# Fitting a nanobody to an IS1 family transposase

The surface this nanobody covers is a helical stretch and the loops beside it, on an IS1 family transposase from Flavobacteriaceae. Everything here, structures and outcomes alike, comes from computer prediction, and no binding has been measured.

Target sequence: MKYIHCKVFGHDFYISRHVTNFVKEYTCNNCKKEFTTDSSGNITALTPKFKEINQVLGNIHNRRITKARKKLNSDLNLLAFKH

Starting nanobody (VHH): QVQLVESGGGLVQPGGSLRLSCAASGFTIDDAAMGWYRQAPGKQRELVARFIGSVVALYADSVKGRFTISGDNAKNTVYLQMNSLKPEDTAVYYCNADLGFFGPYDDEYNYWGQGTQVTVSS

The target's helical part presents hydrophobic I53, V56, L57 and I60 among charged K49, E52, R63 and R64, while its loops supply T20, F22, V23 and S39. Numbering runs sequentially along each chain and follows no antibody scheme. All mutations are in the binder, and each candidate is built on, and compared with, the best design so far.

## 1. Positions 101 and 102

The starting binder has no reliable placement on the target. What comes of changing F to L at position 101 and F to Y at position 102, both in CDR3?

Prediction: The pair is advantageous and is carried forward. Binder L101 rests against target L57, I60 and R64, and binder Y102 against target V23, S39 and L57. Leucine plausibly suits the greasy helix and tyrosine its partly polar border, but neither can be credited alone.

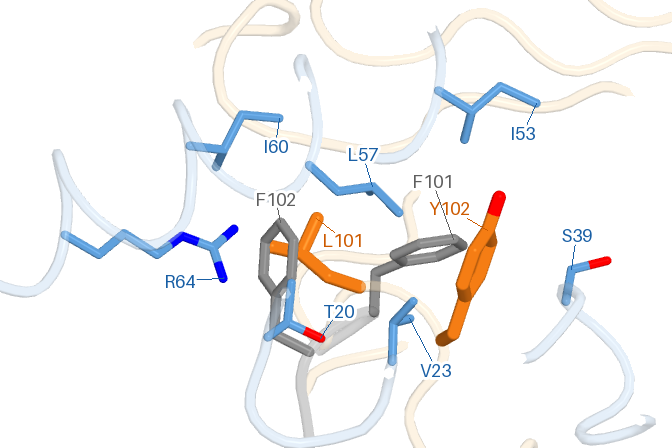
F to L at 101 and F to Y at 102 near target V23, S39, L57, I60 and R64, with the old binder laid onto the new pose, old side chains gray, new ones orange and target residues blue. These views use one predicted model apiece and draw its polar contacts as dashes; only those that persist from model to model count as bonds in the text.

## 2. Position 32

Binder A32, in CDR1, grazes target I60. How does A to V at position 32 fare?

Prediction: It is tolerated, without gain, so alanine stays. Valine only skims target I60 and R64, probably too lightly for its extra hydrophobic surface to matter.

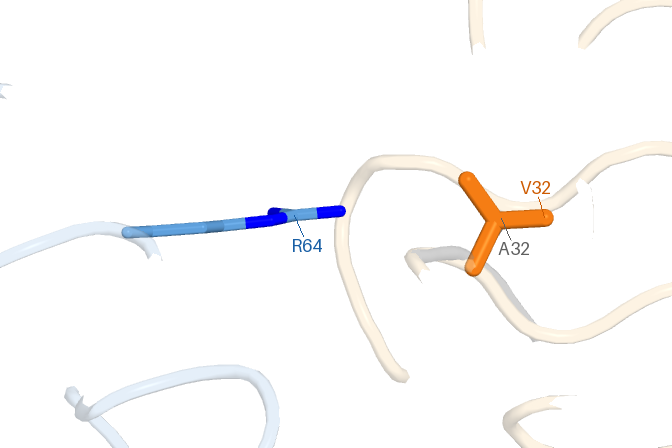
A to V at 32, beside target R64.

## 3. Position 30

The backbone of binder D30, in CDR1, hydrogen-bonds to target R63. What does D to E at position 30 do?

Prediction: The mutation is neutral and is not kept. The backbone bond survives, as expected of a contact that needs no particular side chain. Binder D31 loses its salt bridge to target R64, at no apparent net cost.

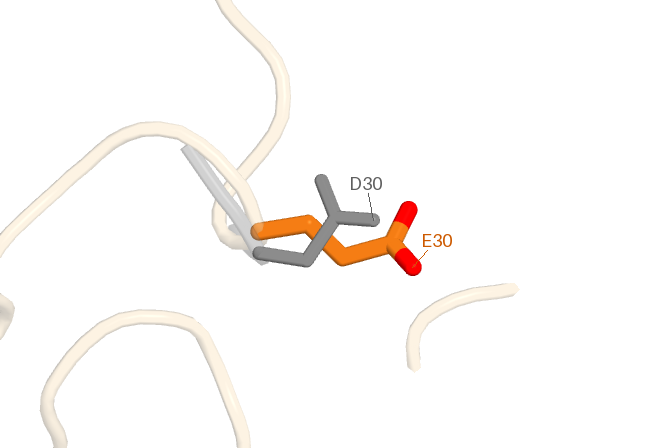
D to E at 30, with no target residue near enough to be drawn.

## 4. Position 52

Binder I52, in CDR2, lies against target I53 and L57. What follows from I to E at position 52?

Prediction: This is severely damaging, and the binder no longer has a dependable placement. A carboxylate pressed against hydrophobic side chains would probably shed water without finding a polar partner.

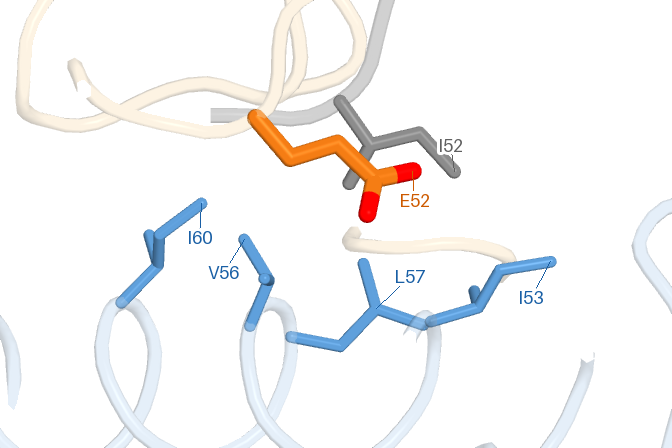
I to E at 52, facing target I53, V56, L57 and I60.

## 5. Position 100

Binder G100, in CDR3, brushes target F22. What is the effect of G to D at position 100?

Prediction: Aspartate is tolerated but brings no advance, and glycine remains. The new side chain leans on target F22, though a small charged group probably gains little from an aromatic ring.

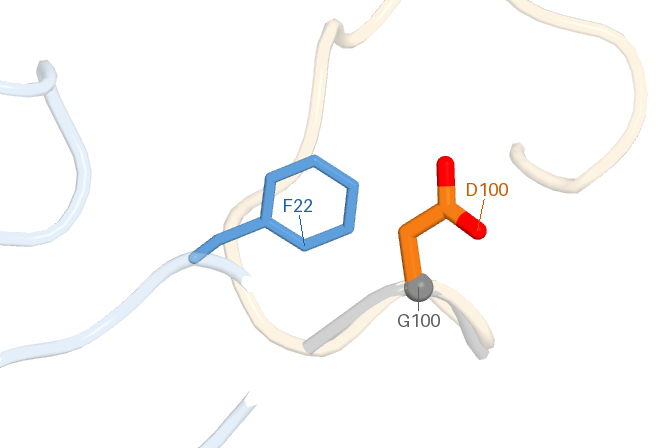
G to D at 100, next to target F22.

## 6. Position 58

Binder L58, in CDR2, sits against target K49 and I53. How does T in its place, L to T at position 58, compare?

Prediction: Threonine proves advantageous and joins the best design so far. It meets target K49 and I53 only faintly, so added contact cannot explain the gain. A smaller, more polar residue may sit more easily beside the lysine.

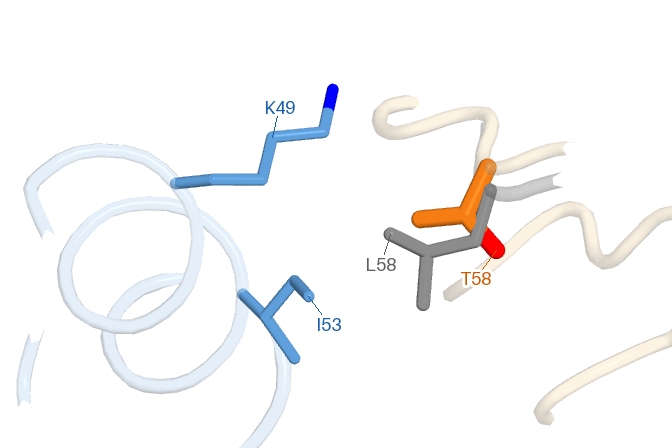
L to T at 58, with target K49 and I53.

## 7. Position 100

With binder G100 still just reaching target F22, what happens on changing G to M at position 100?

Prediction: The mutation is damaging and is dropped. Methionine lies against target F22, as the tolerated aspartate does, so the contacts leave the difference unexplained. Its greater length may be awkward for the loop.

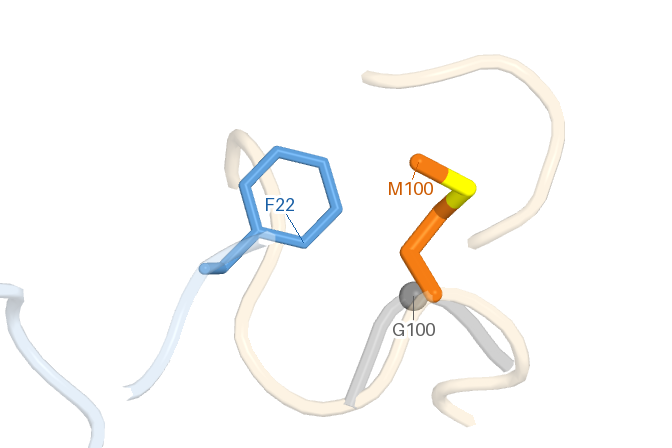
G to M at 100, beside target F22.

## 8. Position 101

Binder L101 nestles against target L57, I60 and R64. What does L to T at position 101 bring?

Prediction: Heavy damage results, and the model cannot place the binder with confidence. Threonine is shorter and more polar, and probably cannot cover the hydrophobic patch that leucine reaches.

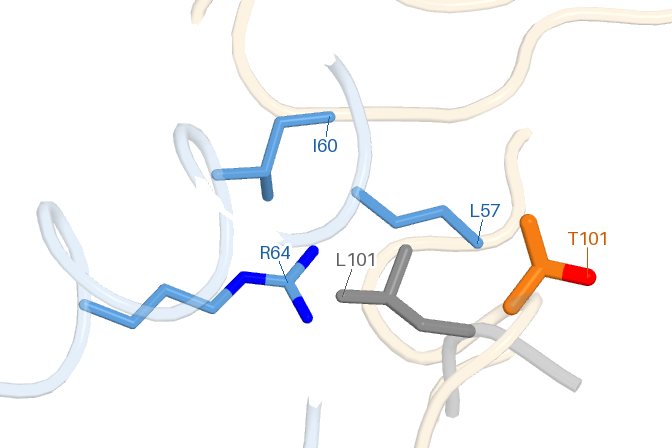
L to T at 101, near target L57, I60 and R64.

## 9. Position 103

Binder G103, in CDR3, has only glancing contact with target F22. How does G to E at position 103 turn out?

Prediction: It is tolerated, with no real change, and is not adopted. Glutamate rests on target F22, perhaps leaving its charge in water, where it would neither help nor harm.

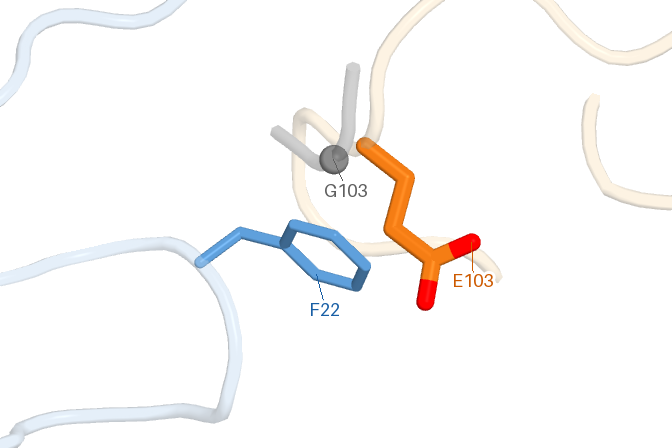
G to E at 103, alongside target F22.

## 10. Position 101

Binder L101 contacts target L57, I60 and R64. What about L to W at position 101?

Prediction: Tryptophan is very damaging, leaving the binding position uncertain. Its broad, rigid ring may not fit where leucine does. Taken with threonine, this suggests that size and shape matter alongside hydrophobicity.

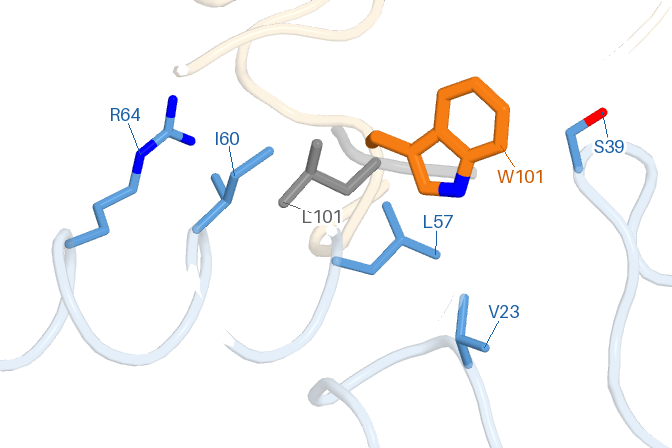
L to W at 101, among target V23, S39, L57, I60 and R64.

## 11. Position 104

Binder P104, in CDR3, rests on target F22. Where does P to I at position 104 lead?

Prediction: The effect is strongly damaging. Isoleucine meets target S39 and S40 instead. Binder D31 loses its salt bridge to target R64, binder I52 leaves target I53, and other CDR2 contacts rearrange around target K49 and E52. Proline's rigid ring probably holds CDR3 in a shape on which the wider interface depends.

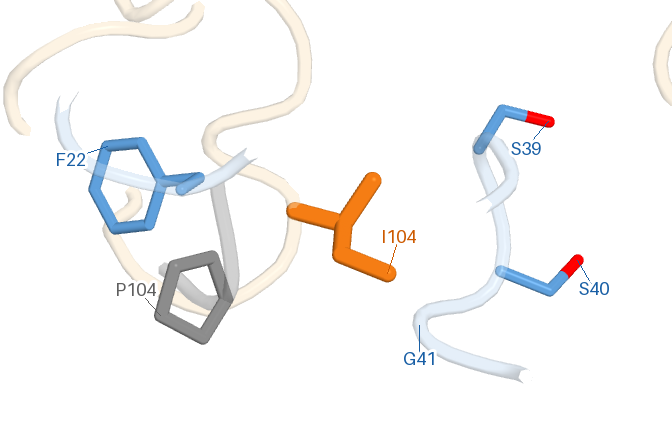
P to I at 104, near target F22, S39, S40 and G41.

## 12. Positions 30 and 102

Binder D30 bonds through its backbone to target R63, and binder Y102 touches target V23, S39 and L57. What comes of D to E at position 30 with Y to N at position 102?

Prediction: Together they are damaging. Binder E30 keeps the backbone bond, but N102 reaches only target S39. The salt bridge from binder D31 to target R64 disappears, as does a hydrogen bond from binder R50 to target S39. Since E30 alone is neutral, suspicion falls on losing the tyrosine ring.

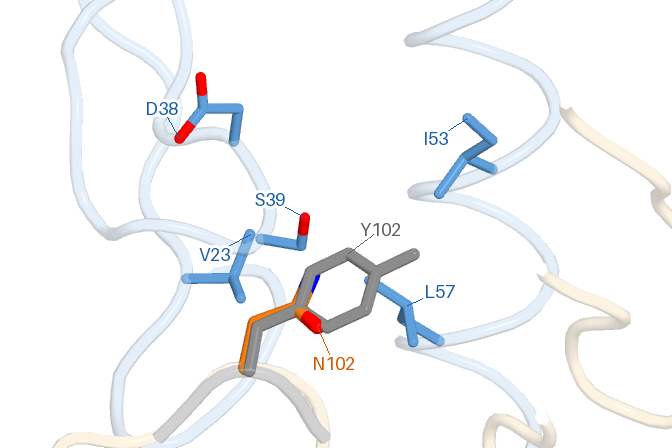
Y to N at 102, with target V23, D38, S39, I53 and L57.

## 13. Positions 58 and 102

Binder T58 skims target K49 and I53, while binder Y102 spans target V23, S39 and L57. How do T to I at position 58 and Y to R at position 102 fare?

Prediction: This candidate is damaging. Binder I58 settles against target I53, and R102 turns to target F22. Binder R50, L101 and P104 lose contact with target S39, R64 and F22, respectively. Arginine may be displacing CDR3, though the two mutations cannot be separated here.

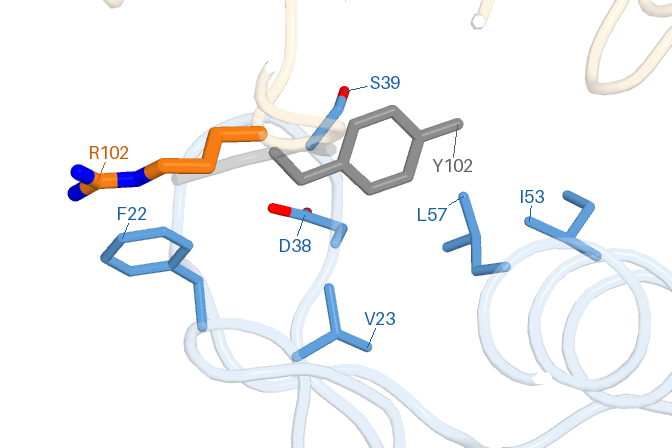
Y to R at 102, near target F22, V23, S39 and L57.

## 14. Position 102

Binder Y102 lies against target V23, S39 and L57. What does Y to N at position 102 do by itself?

Prediction: Alone, it is severely damaging. Asparagine retains only target S39, binder R50 loses its bond to that serine, and CDR2 shifts, taking binder I52 off target I53. The ring seems necessary to bridge the target's loops and helix. The contacts do not explain why the damage is milder alongside binder E30.

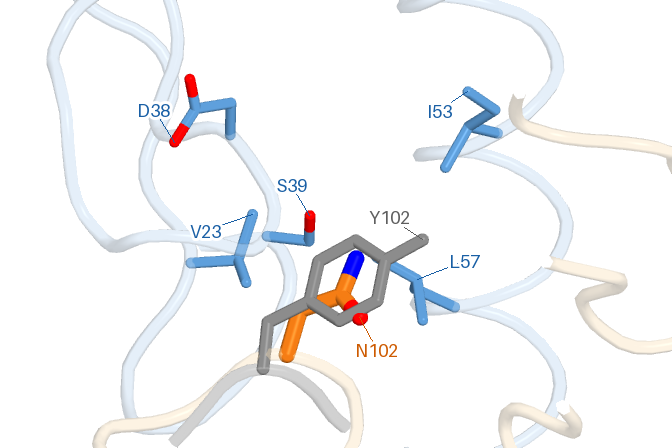
Y to N at 102 on its own, with target V23, S39, I53 and L57.

## 15. Position 33

Binder A33, in CDR1, makes no consistent contact with the target. What results from A to I at position 33?

Prediction: The mutation is advantageous and enters the best design so far. Isoleucine reaches target L57, probably filling space beside the hydrophobic helix face that alanine leaves empty.

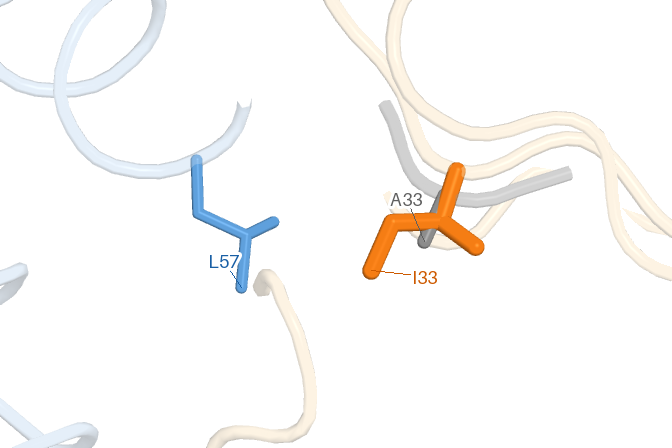
A to I at 33, beside target L57.

## 16. Positions 52 and 56

In CDR2, binder I52 now contacts target I53, V56 and L57, and the binder's own V56 touches target E52 and V56. What follows from I to L at position 52 with V to D at position 56?

Prediction: The combination is highly damaging, and no trustworthy arrangement emerges. Aspartate could be repelled by target E52, and leucine branches differently from isoleucine. Either or both may be responsible.

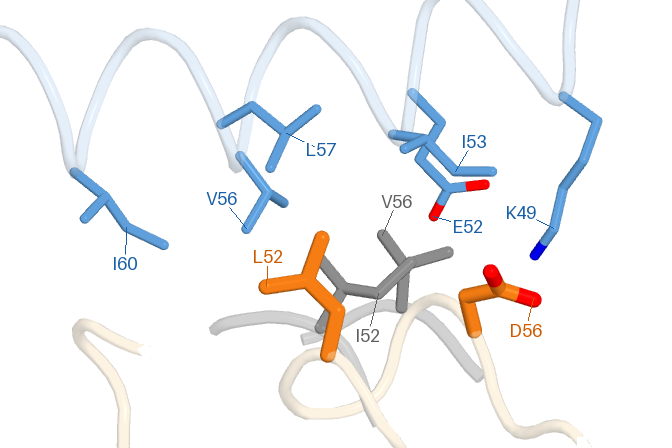
I to L at 52 and V to D at 56, facing target E52, I53, V56 and L57.

## 17. Position 53

Binder G53, in CDR2, lightly touches target V56 and I60. What happens with G to D at position 53?

Prediction: Aspartate does major damage, and the binder's placement becomes unreliable. There may be little room for a side chain so near the helix, especially a charged one facing hydrophobic residues.

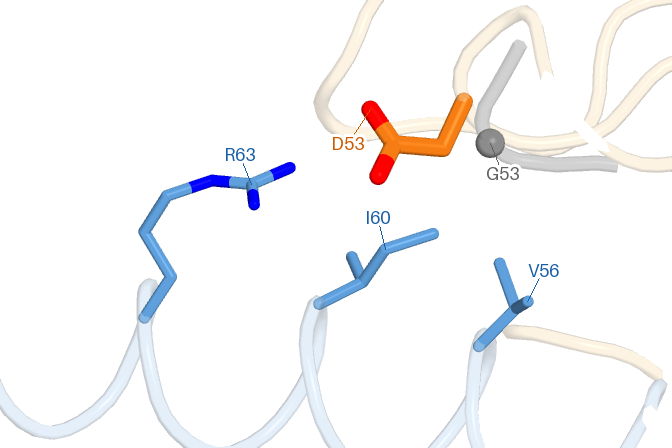
G to D at 53, near target V56, I60 and R63.

## 18. Positions 30 and 101

Binder D30 makes its backbone bond to target R63, and binder L101 sits against target I60 and R64. What is the result of D to E at position 30 with L to Y at position 101?

Prediction: The pair is strongly damaging. Binder E30 keeps its bond, while D31 loses its salt bridge to target R64. Binder Y101 touches target T20, I60, H61 and R64, and hydrogen-bonds to that arginine. Despite this wider contact, the bulky ring is the likelier cause, given tryptophan's result and the earlier neutrality of E30.

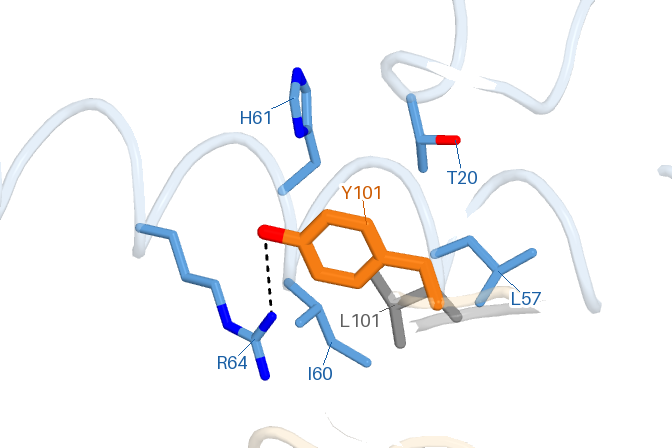
L to Y at 101, among target T20, I60, H61 and R64.

## What the predictions favor

The best design overall is candidate 15, which carries A to I at position 33, L to T at position 58, F to L at position 101 and F to Y at position 102. It is predicted to be far better than the start, though confidence in its interface is only moderate.

Final sequence: QVQLVESGGGLVQPGGSLRLSCAASGFTIDDAIMGWYRQAPGKQRELVARFIGSVVATYADSVKGRFTISGDNAKNTVYLQMNSLKPEDTAVYYCNADLGLYGPYDDEYNYWGQGTQVTVSS

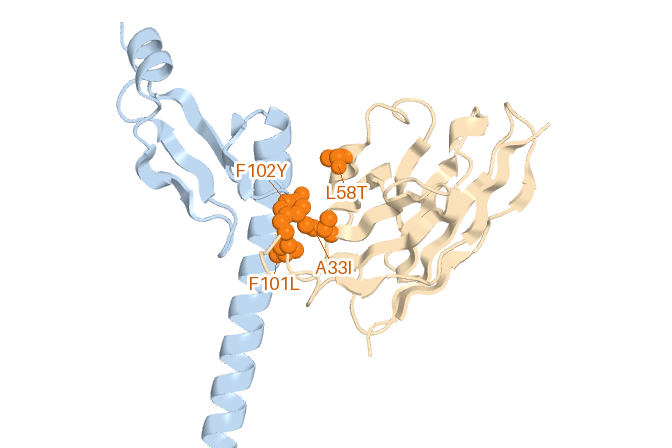
The final complex, with the target pale blue, the binder pale orange and side chains that differ from the start as orange spheres.

The predictions favor well-fitted aliphatic side chains at binder positions 33, 52 and 101, covering target I53, V56, L57 and I60, with binder V55 and V56 alongside. They favor tyrosine at 102 to span target S39 and L57, proline at 104 joining binder Y105 against target F22, glycine at 53, and threonine over leucine at 58.

Polar contacts frame this core. Binder R50 hydrogen-bonds to target S39, and binder D31 pairs with target R64. Backbone hydrogen bonds link binder A57 to target K49, binder D30 to target R63, and binder D31 and L99 to target R64.

The models disfavor acidic residues at binder positions 52 and 53, and possibly 56. They also argue against threonine or large rings at 101, methionine at 100, and giving up the ring at 102 or 104. Acidic residues are tolerated at 100 and 103, but more contact with target F22 brings no predicted gain there.